# Side-chain changes in a nanobody designed against a response regulator receiver protein

The target is a response regulator receiver protein from Bacteroidota, possibly a single domain of it, and the binder is a nanobody of 117 residues. Every structure here is computed, and every effect comes from comparing predicted interfaces, with nothing measured.

Target sequence: MKEVSILYICRNADIVDTMVRVINKTENWKGVGVQTDDQAMEIFSENNFDIILLGSGIEDASEKRLRSYFTSRCEDVIVIQHYGGGSGLLQTEILQALSQKE

Starting nanobody: QVQLQESGGGLVQAGGSLRLSCAASGSSISNSQVGWYRQAPGKQRELVAVIAKGITYYADSVKGRFTISRDNAKNTVYLQMDSLRPEDTAVYYCNAKIVEYDSGSYWGQGTQVTVSS

In silico complex, binder last:
Amino acid sequence: MKEVSILYICRNADIVDTMVRVINKTENWKGVGVQTDDQAMEIFSENNFDIILLGSGIEDASEKRLRSYFTSRCEDVIVIQHYGGGSGLLQTEILQALSQKE
Amino acid sequence: QVQLQESGGGLVQAGGSLRLSCAASGSSISNSQVGWYRQAPGKQRELVAVIAKGITYYADSVKGRFTISRDNAKNTVYLQMDSLRPEDTAVYYCNAKIVEYDSGSYWGQGTQVTVSS
């Protein structure tokens, strides 16, 4: 099973805490979570990610800027909006996105 | 009960080095995102470095001078700080997002780093 590297971005610190724990509990997933656009772009520039998860509360202008930044640097990265605060559909969303990449 | 204890702070001259430790008890931090933050007097707490499963991050202000690392056998995360500058003076805190518990994240009490010119 191939490892999946995930960057999570959400303005709410408690949601970041929850999502990072959910991601890192999952076998073969590696996750890091941050709250600001600058932190996300800096982490992305120094690491490899398969999935970028955008949490709720990210403004449209920030989403456009982040998507442009990530895709200009890595054509294979998948950017997903995740609107839930829990793990119920997260695995399905990630697996579906990865299958479409292939 | 999960506790984080920072240590290794102190007074050092500019150009010097310190190694900070964030030792965890009550749970493993091997799969957890652990971050070092700092807060100088009158300023907001800022993120300095992060280590997670195979992922590291450094703020631009410390890149090339600070190194974050993890020793899973000791359940400890380190911040090696080289080429210290007076502007690195702050209280340094670690934060861990512990995967084995359903609560939020955990903070240590902080350790003072003072860099004299």
């Amino acid at each position: 099973m191939k490892e999946v590297s995930i960057l999570y971005i959400c303005r709410n610190a408690d949601i970041v805490d929850t999502m990072v724990r959910v991601i890192n509990k999952t076998e073969n997933w590696k996750g890091v979570g941050v709250q600001t656009d600058d932190q996300a772009m800096e982490i992305f520039s120094e690491n490899n990610f398969d999935i970028i998860l955008l949490g709720s509360g990210i403004e449209d202008a920030s989403e456009k800027r982040l998507r442009s930044y990530f895709t200009s640097r890595c054509e294979d990265v998948i950017v997903i909006q995740h609107y839930g605060g829990g793990s119920g559909l997260l695995q399905t969303e990630i697996l579906q996105a990865l299958s479409q990449k292939e | 009960q999960v506790q984080l204890q920072e240590s290794g702070g102190g007074l050092v001259q500019a150009g010097g080095s310190l190694r900070l430790s964030c030792a965890a008890s009550g749970s493993s931090i091997s799969n957890s995102q652990v971050g070092w933050y700092r807060q100088a007097p009158g300023k907001q707490r800022e993120l300095v470095a992060v280590i997670a499963k195979g992922i590291t991050y450094y703020a631009d202000s410390v890149k090339g001078r600070f190194t974050i690392s993890r020793d899973n056998a000791k359940n400890t995360v380190y911040l090696q700080m080289d080429s210290l500058r007076p502007e690195d003076t702050a209280v340094y805190y670690c934060n861990a997002k512990i995967v084995e518990y359903d609560s939020g994240s955990y903070w240590g009490q902080g350790t003072q780093v003072t860099v004299s010119s």

Residues are numbered sequentially along each chain, without an antibody numbering scheme. In the starting design, CDR3 lies against a target helix bearing Asp17, Val20, Arg21 and Asn24, where the binder's Lys97 forms a salt bridge with Asp17. The binder's Gln33, in CDR1, and Lys53, in CDR2, hydrogen-bond to the target's backbone in and around a strand running from Trp29 to Val34. CDR2 continues across that strand and, with nearby framework residues, meets a second target helix bearing Gln39, Glu42, Ile43 and Glu46.

Each variant makes substitutions in the incumbent, the best nanobody so far, and is compared with it.

1. Tyr57Trp + Gly104His. In CDR2, Tyr57 hydrogen-bonds to the target's Glu42 and packs against Glu42 and Ile43; in CDR3, Gly104 only grazes the target's Arg21. Predicted binding is about the same, so the starting design stays. Trp57 preserves the tyrosine's contacts and reaches the target's Gln39, while His104 brushes its Asp14 and Asp17. The binder's Ile55 loses its packing on the target's Lys30. Both substitutions could be neutral, or their effects could cancel.

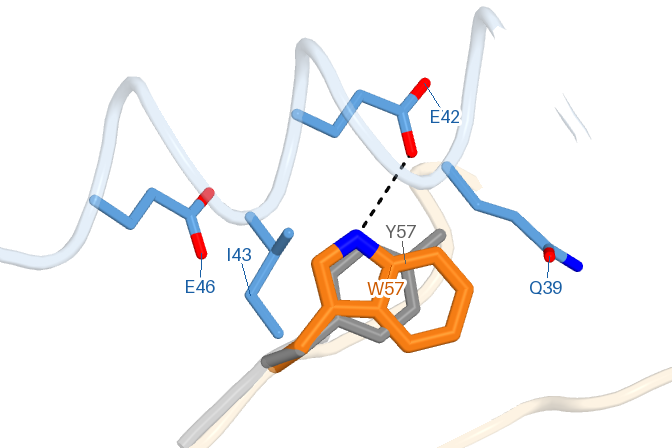
Tyr57Trp beside the target's Gln39, Glu42, Ile43 and Glu46, with the old side chain in gray, the new one in orange and target residues in blue. These views use one predicted model apiece and draw its polar contacts as dashes; the text counts only contacts that most of the models share.

2. Ile55Lys. Ile55, in CDR2, rests on the target's Lys30, Val32 and Phe49. The variant is predicted to bind far more weakly and is dropped. No reliable pose emerges. A likely reason is that lysine brings a charge onto a largely nonpolar patch, beside another lysine, while giving up isoleucine's compact shape.

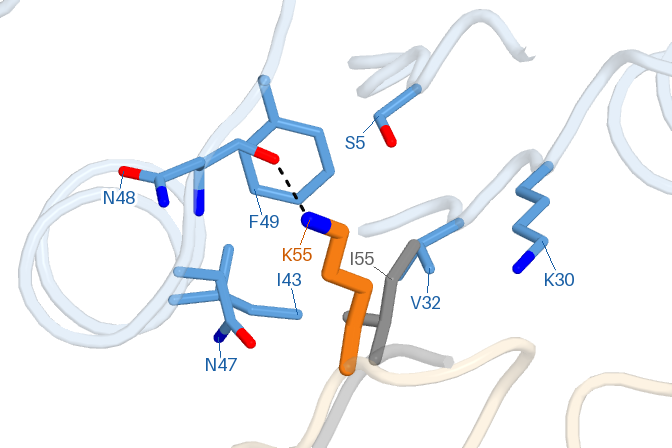
Ile55Lys among target residues including Lys30, Val32, Ile43 and Phe49.

3. Ala52Val. The small CDR2 residue Ala52 hardly reaches the target's Gly31 and Val32. This substitution is expected to help, and it enters the incumbent. Valine packs against both strand residues. Its extra methyl groups probably fill space that alanine leaves empty, adding nonpolar contact with no polar group to bury.

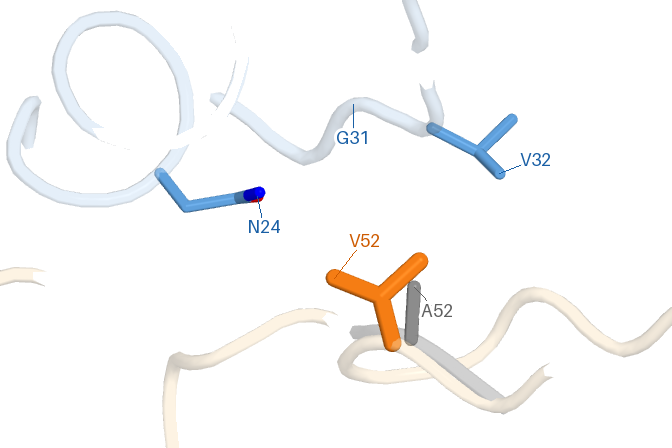
Ala52Val with the target's Asn24, Gly31 and Val32.

4. Gly104His. In the incumbent, Gly104 makes only glancing contact with the target's Asp17. Histidine is expected to hurt badly and is not kept. The complex can no longer be modelled with confidence. Glycine may permit a CDR3 conformation that other residues disfavor, but histidine was tolerated in variant 1, alongside Trp57 and Ala52. Its cost therefore seems to depend on the surrounding sequence, in a way the contacts do not explain.

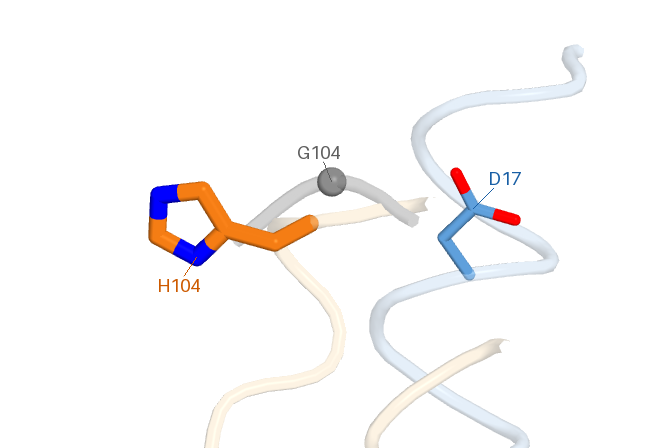
Gly104His near the target's Asp17, with the variant laid onto the earlier design's pose.

5. Tyr57Phe. Tyr57 lies against the target's Glu42 and Ile43 and hydrogen-bonds to Glu42. The prediction is weaker binding, so tyrosine stays. Phenylalanine retains the packing but loses the hydrogen bond. Because the residues differ only by a hydroxyl, this is good evidence that a donor to the glutamate matters.

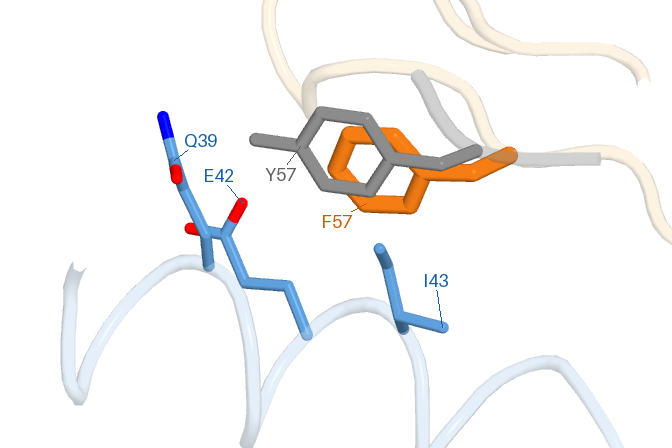
Tyr57Phe beside the target's Gln39, Glu42 and Ile43.

6. Gly54Asn + Gly104Ser. Gly54, in CDR2, skims the target's Lys30, and Gly104 skims its Asp17. Together the substitutions are expected to hurt severely, and both are discarded. The binder finds no dependable placement. Glycine allows backbone angles that are costly for most residues, so either loop may be disturbed, but the pair does not reveal which.

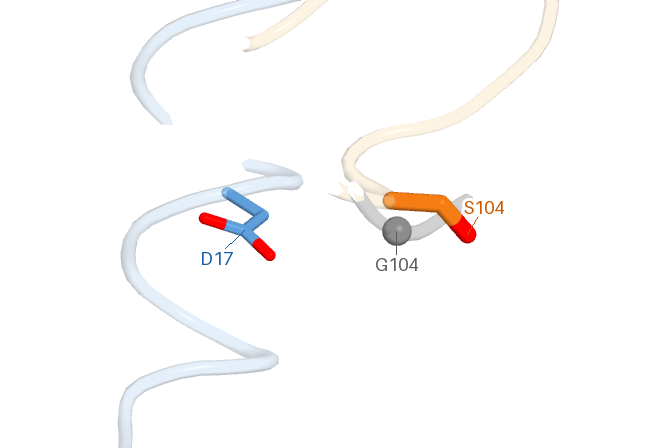
Gly104Ser near the target's Asp17, with the variant overlaid on the earlier design's pose.

7. Ile55Leu + Gly104Leu. Ile55 here contacts the target's Lys30, Gly31, Val32, Ile43 and Phe49, while Gly104 scarcely meets its Asp17. Much weaker binding is predicted, and the incumbent stands. With no trustworthy pose, there are no new contacts to interpret. Leucine could fit the nonpolar patch poorly, crowd CDR3, or both.

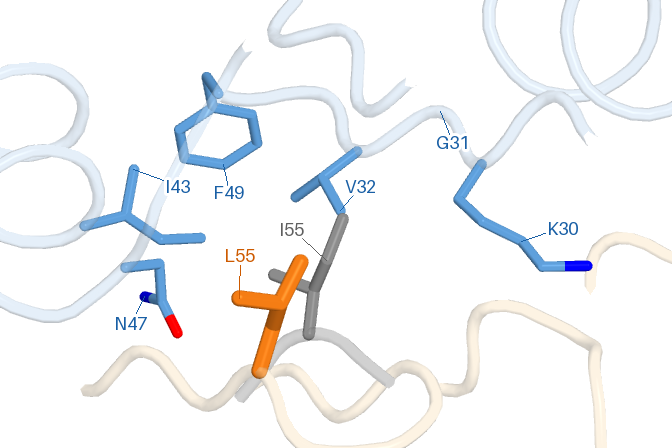
Ile55Leu among target residues including Lys30, Gly31, Val32, Ile43 and Phe49.

8. Tyr57Asn. Tyr57 supplies a ring against the target's Glu42 and Ile43 and a hydrogen bond to Glu42. Asparagine is expected to hurt greatly, and the variant is set aside. Its position on the target is uncertain. Asparagine can donate hydrogen bonds, but it is probably too short to replace this one, and it has no ring for packing. Read with variant 5, this suggests that both parts of tyrosine contribute.

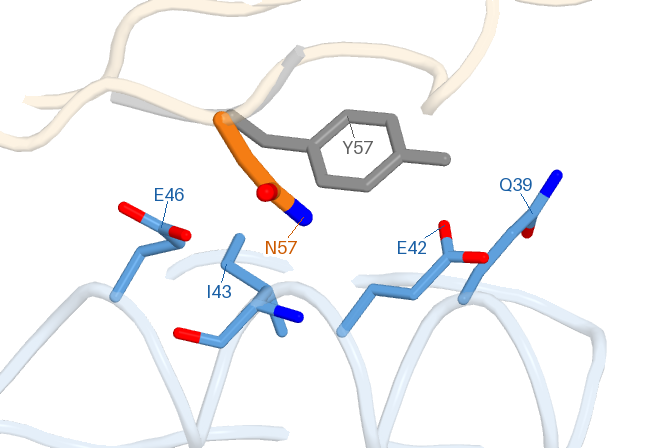
Tyr57Asn laid onto the earlier design's pose, near the target's Gln39, Glu42, Ile43 and Glu46.

9. Tyr58Glu + Tyr101Phe. Tyr58, in CDR2, barely reaches the target's Glu42, and Tyr101, in CDR3, makes a backbone hydrogen bond to its Arg21. The variant is predicted to bind more tightly and becomes the incumbent. Glu58 sits near the like-charged target residue Glu46, and Phe101 has no consistent target contact. Elsewhere on the binder, Asp60 gains packing on the target's Glu42, while Asp102 loses a backbone hydrogen bond to Arg21. These mixed changes do not explain the gain, and neither substitution can be credited alone.

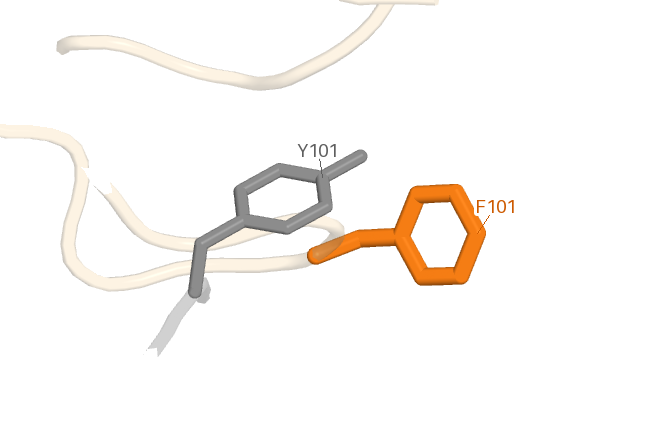
Tyr101Phe with the old binder laid onto the new pose and no target residue close enough to draw.

10. Ile55Leu. Ile55 covers the target's Lys30, Gly31, Val32 and Phe49. Conservative as it looks, leucine is predicted to bind far more weakly, and isoleucine is retained. Leu55 still packs on Lys30, Val32 and Phe49 but trades Gly31 for the target's Asn47. The binder's Val52 picks up Gly31, its Asp102 regains the bond to the target's Arg21, and its Val99 loses packing on Arg21. These shifts hardly account for so large a loss, but the patch may need isoleucine's branch close to the backbone, which both leucine and lysine lack.

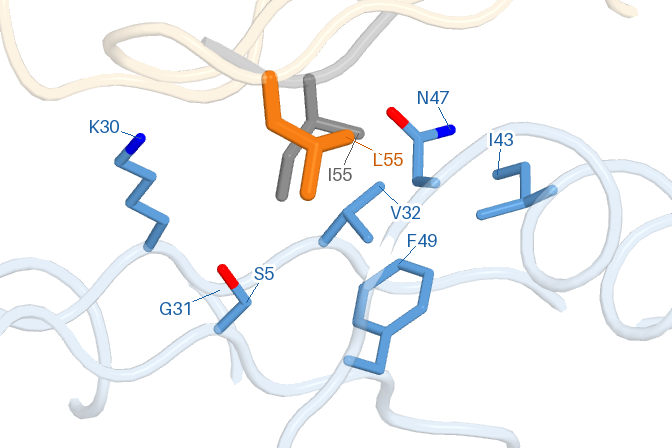
Ile55Leu with nearby target residues including Lys30, Gly31, Val32, Asn47 and Phe49.

11. Ile98Thr + Val99Leu. In CDR3, Ile98 lightly touches the target's Arg21, and Val99 packs against Arg21 and Asn24. The pair is expected to hurt a great deal and is not adopted. No convincing pose is found. Threonine might weaken the loop's internal packing, or the longer leucine might crowd the target helix; the effects cannot be separated.

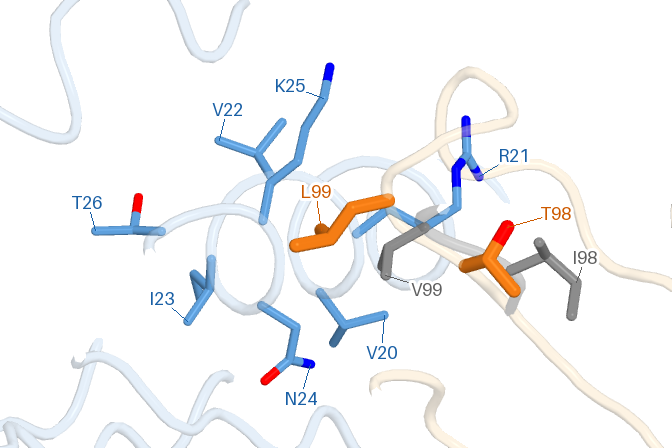
Ile98Thr + Val99Leu laid onto the earlier design's pose, beside the target stretch from Val20 to Thr26.

12. Tyr57Arg + Ser105Gly. Tyr57 packs on the target's Glu42 and Ile43 and bonds to Glu42, while Ser105, in CDR3, hydrogen-bonds to its Asp17. Predicted binding is far weaker, leaving the incumbent in place. The variant has no well-defined pose. Arginine could in principle pair with the glutamate, but the aromatic ring is gone, and so is the serine hydroxyl. Either loss could be responsible.

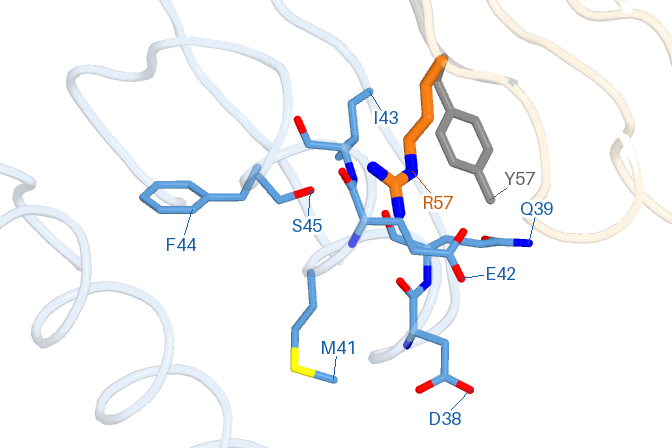
Tyr57Arg overlaid on the earlier design's pose, near target residues including Gln39, Glu42 and Ile43.

13. Ala59Lys. Ala59, at the end of CDR2, has only marginal contact with the target's Glu42. Lysine is expected to help and is carried forward. It too barely meets Glu42, but the binder's framework engages more closely: Leu47 packs on the target's Gln39, and Asp60 gains a backbone hydrogen bond to Glu42. The binder's Val99 loses packing on the target's Arg21. No new salt bridge appears, though the positive charge may ease repulsion between the binder's Glu58 and Asp60 and this acidic helix.

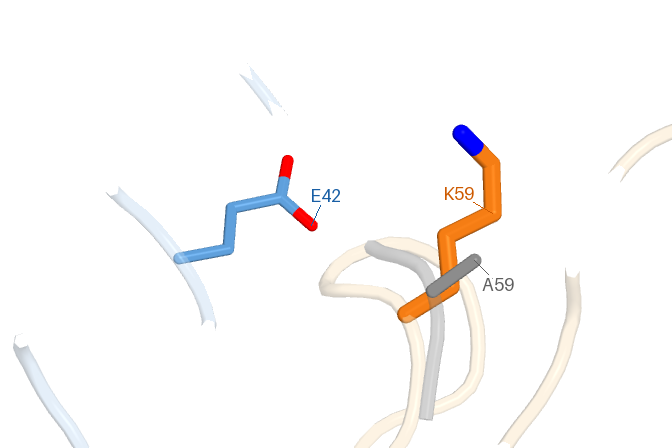
Ala59Lys near the target's Glu42.

14. Asp102Asn. In the incumbent's model, Asp102 of CDR3 makes a backbone hydrogen bond to the target's Arg21. The substitution is expected to make little difference, and aspartate remains. Asn102 only brushes Arg21, which suggests that neither the bond nor the negative charge contributes much.

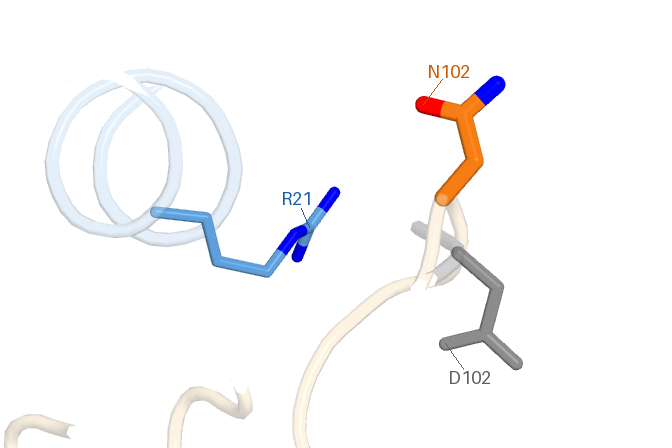
Asp102Asn near the target's Arg21.

15. Asp102Thr. This replaces the same aspartate, whose backbone bonds to the target's Arg21, with a branched, neutral residue. Binding is predicted to be essentially unchanged, and the incumbent holds. Threonine also just grazes Arg21. The position seems peripheral, accepting small polar side chains of different shapes.

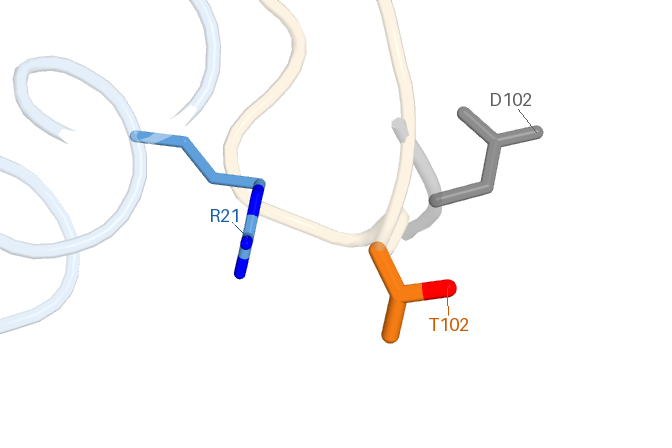
Asp102Thr near the target's Arg21.

16. Ser30Arg + Tyr57Trp. The binder's Ser30, in CDR1, has no lasting target contact, while Tyr57 packs on the target's Glu42 and Ile43 and bonds to Glu42. Tighter binding is predicted, and both substitutions join the incumbent. Arg30 also makes no steady contact, and the binder's Leu47 loses its packing on the target's Gln39. Trp57 keeps the tyrosine's interactions, consistent with a site that suits a ring bearing a donor. Its larger surface may help, but tryptophan is never tested alone and variant 1 showed no net gain, so the credit is unresolved.

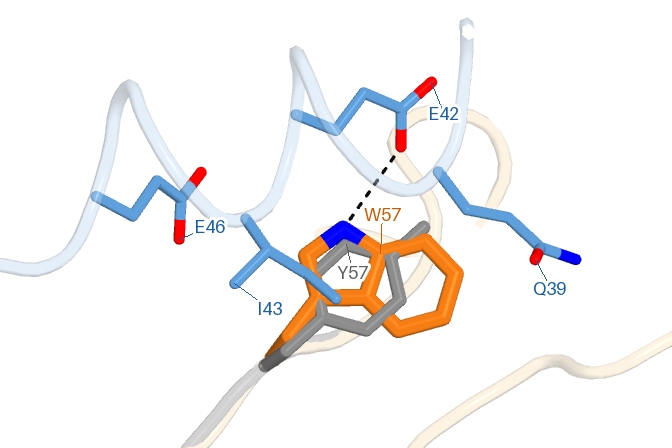
Tyr57Trp beside the target's Gln39, Glu42, Ile43 and Glu46.

17. Lys97Ile. Lys97, in CDR3, packs against the target's Asp17, Val20 and Arg21 and forms a salt bridge with Asp17. Isoleucine is expected neither to help nor to hurt appreciably, so lysine stays. Ile97 packs on Asp17 and Val20, giving up the salt bridge and the Arg21 contact. Nonpolar packing may compensate, or the bridge may be worth little once the cost of removing water from its charges is paid.

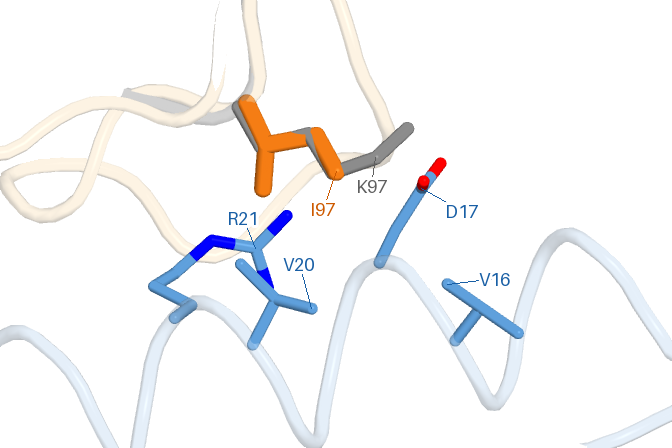
Lys97Ile with the target's Val16, Asp17, Val20 and Arg21.

The best design overall is variant 16, which carries Ser30Arg + Ala52Val + Tyr57Trp + Tyr58Glu + Ala59Lys + Tyr101Phe. It is predicted to bind far more tightly than the starting nanobody, with a confidently modelled interface.

Final nanobody: QVQLQESGGGLVQAGGSLRLSCAASGSSIRNSQVGWYRQAPGKQRELVAVIVKGITWEKDSVKGRFTISRDNAKNTVYLQMDSLRPEDTAVYYCNAKIVEFDSGSYWGQGTQVTVSS

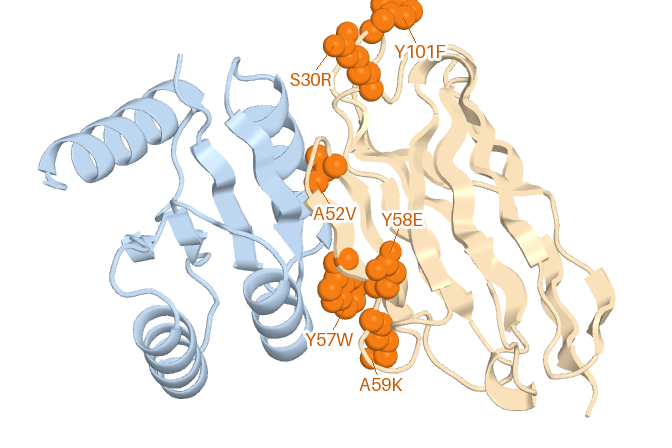
The whole final complex, with the target in pale blue, the binder in pale orange and side chains that differ from the start as orange spheres.

Against this target, the predictions favor a closely fitted CDR2. Over the target's Val32 and its neighbors, they favor branched nonpolar side chains: valine at binder position 52 and specifically isoleucine at 55. Against the target's Glu42 and Ile43, position 57 does best with an aromatic ring that donates a hydrogen bond, either tyrosine or tryptophan. Lysine is preferred to alanine at 59, beside the same acidic helix. The binder's Gln33 and Lys53 bond to the target's backbone, and its Lys63 pairs with the target's Glu46, although none is tested by substitution.

On the other target helix, binder positions 97, 99 and 105 provide the contacts. Position 97 accepts lysine or isoleucine, and nearby 102 accepts aspartate, asparagine or threonine. The predictions argue against lysine or leucine at 55, against losing the ring or donor at 57, and usually against replacing Gly104, despite its slight contact. Gly54, Ile98, Val99 and Ser105 are also safest left alone, though the evidence for them comes only from paired substitutions.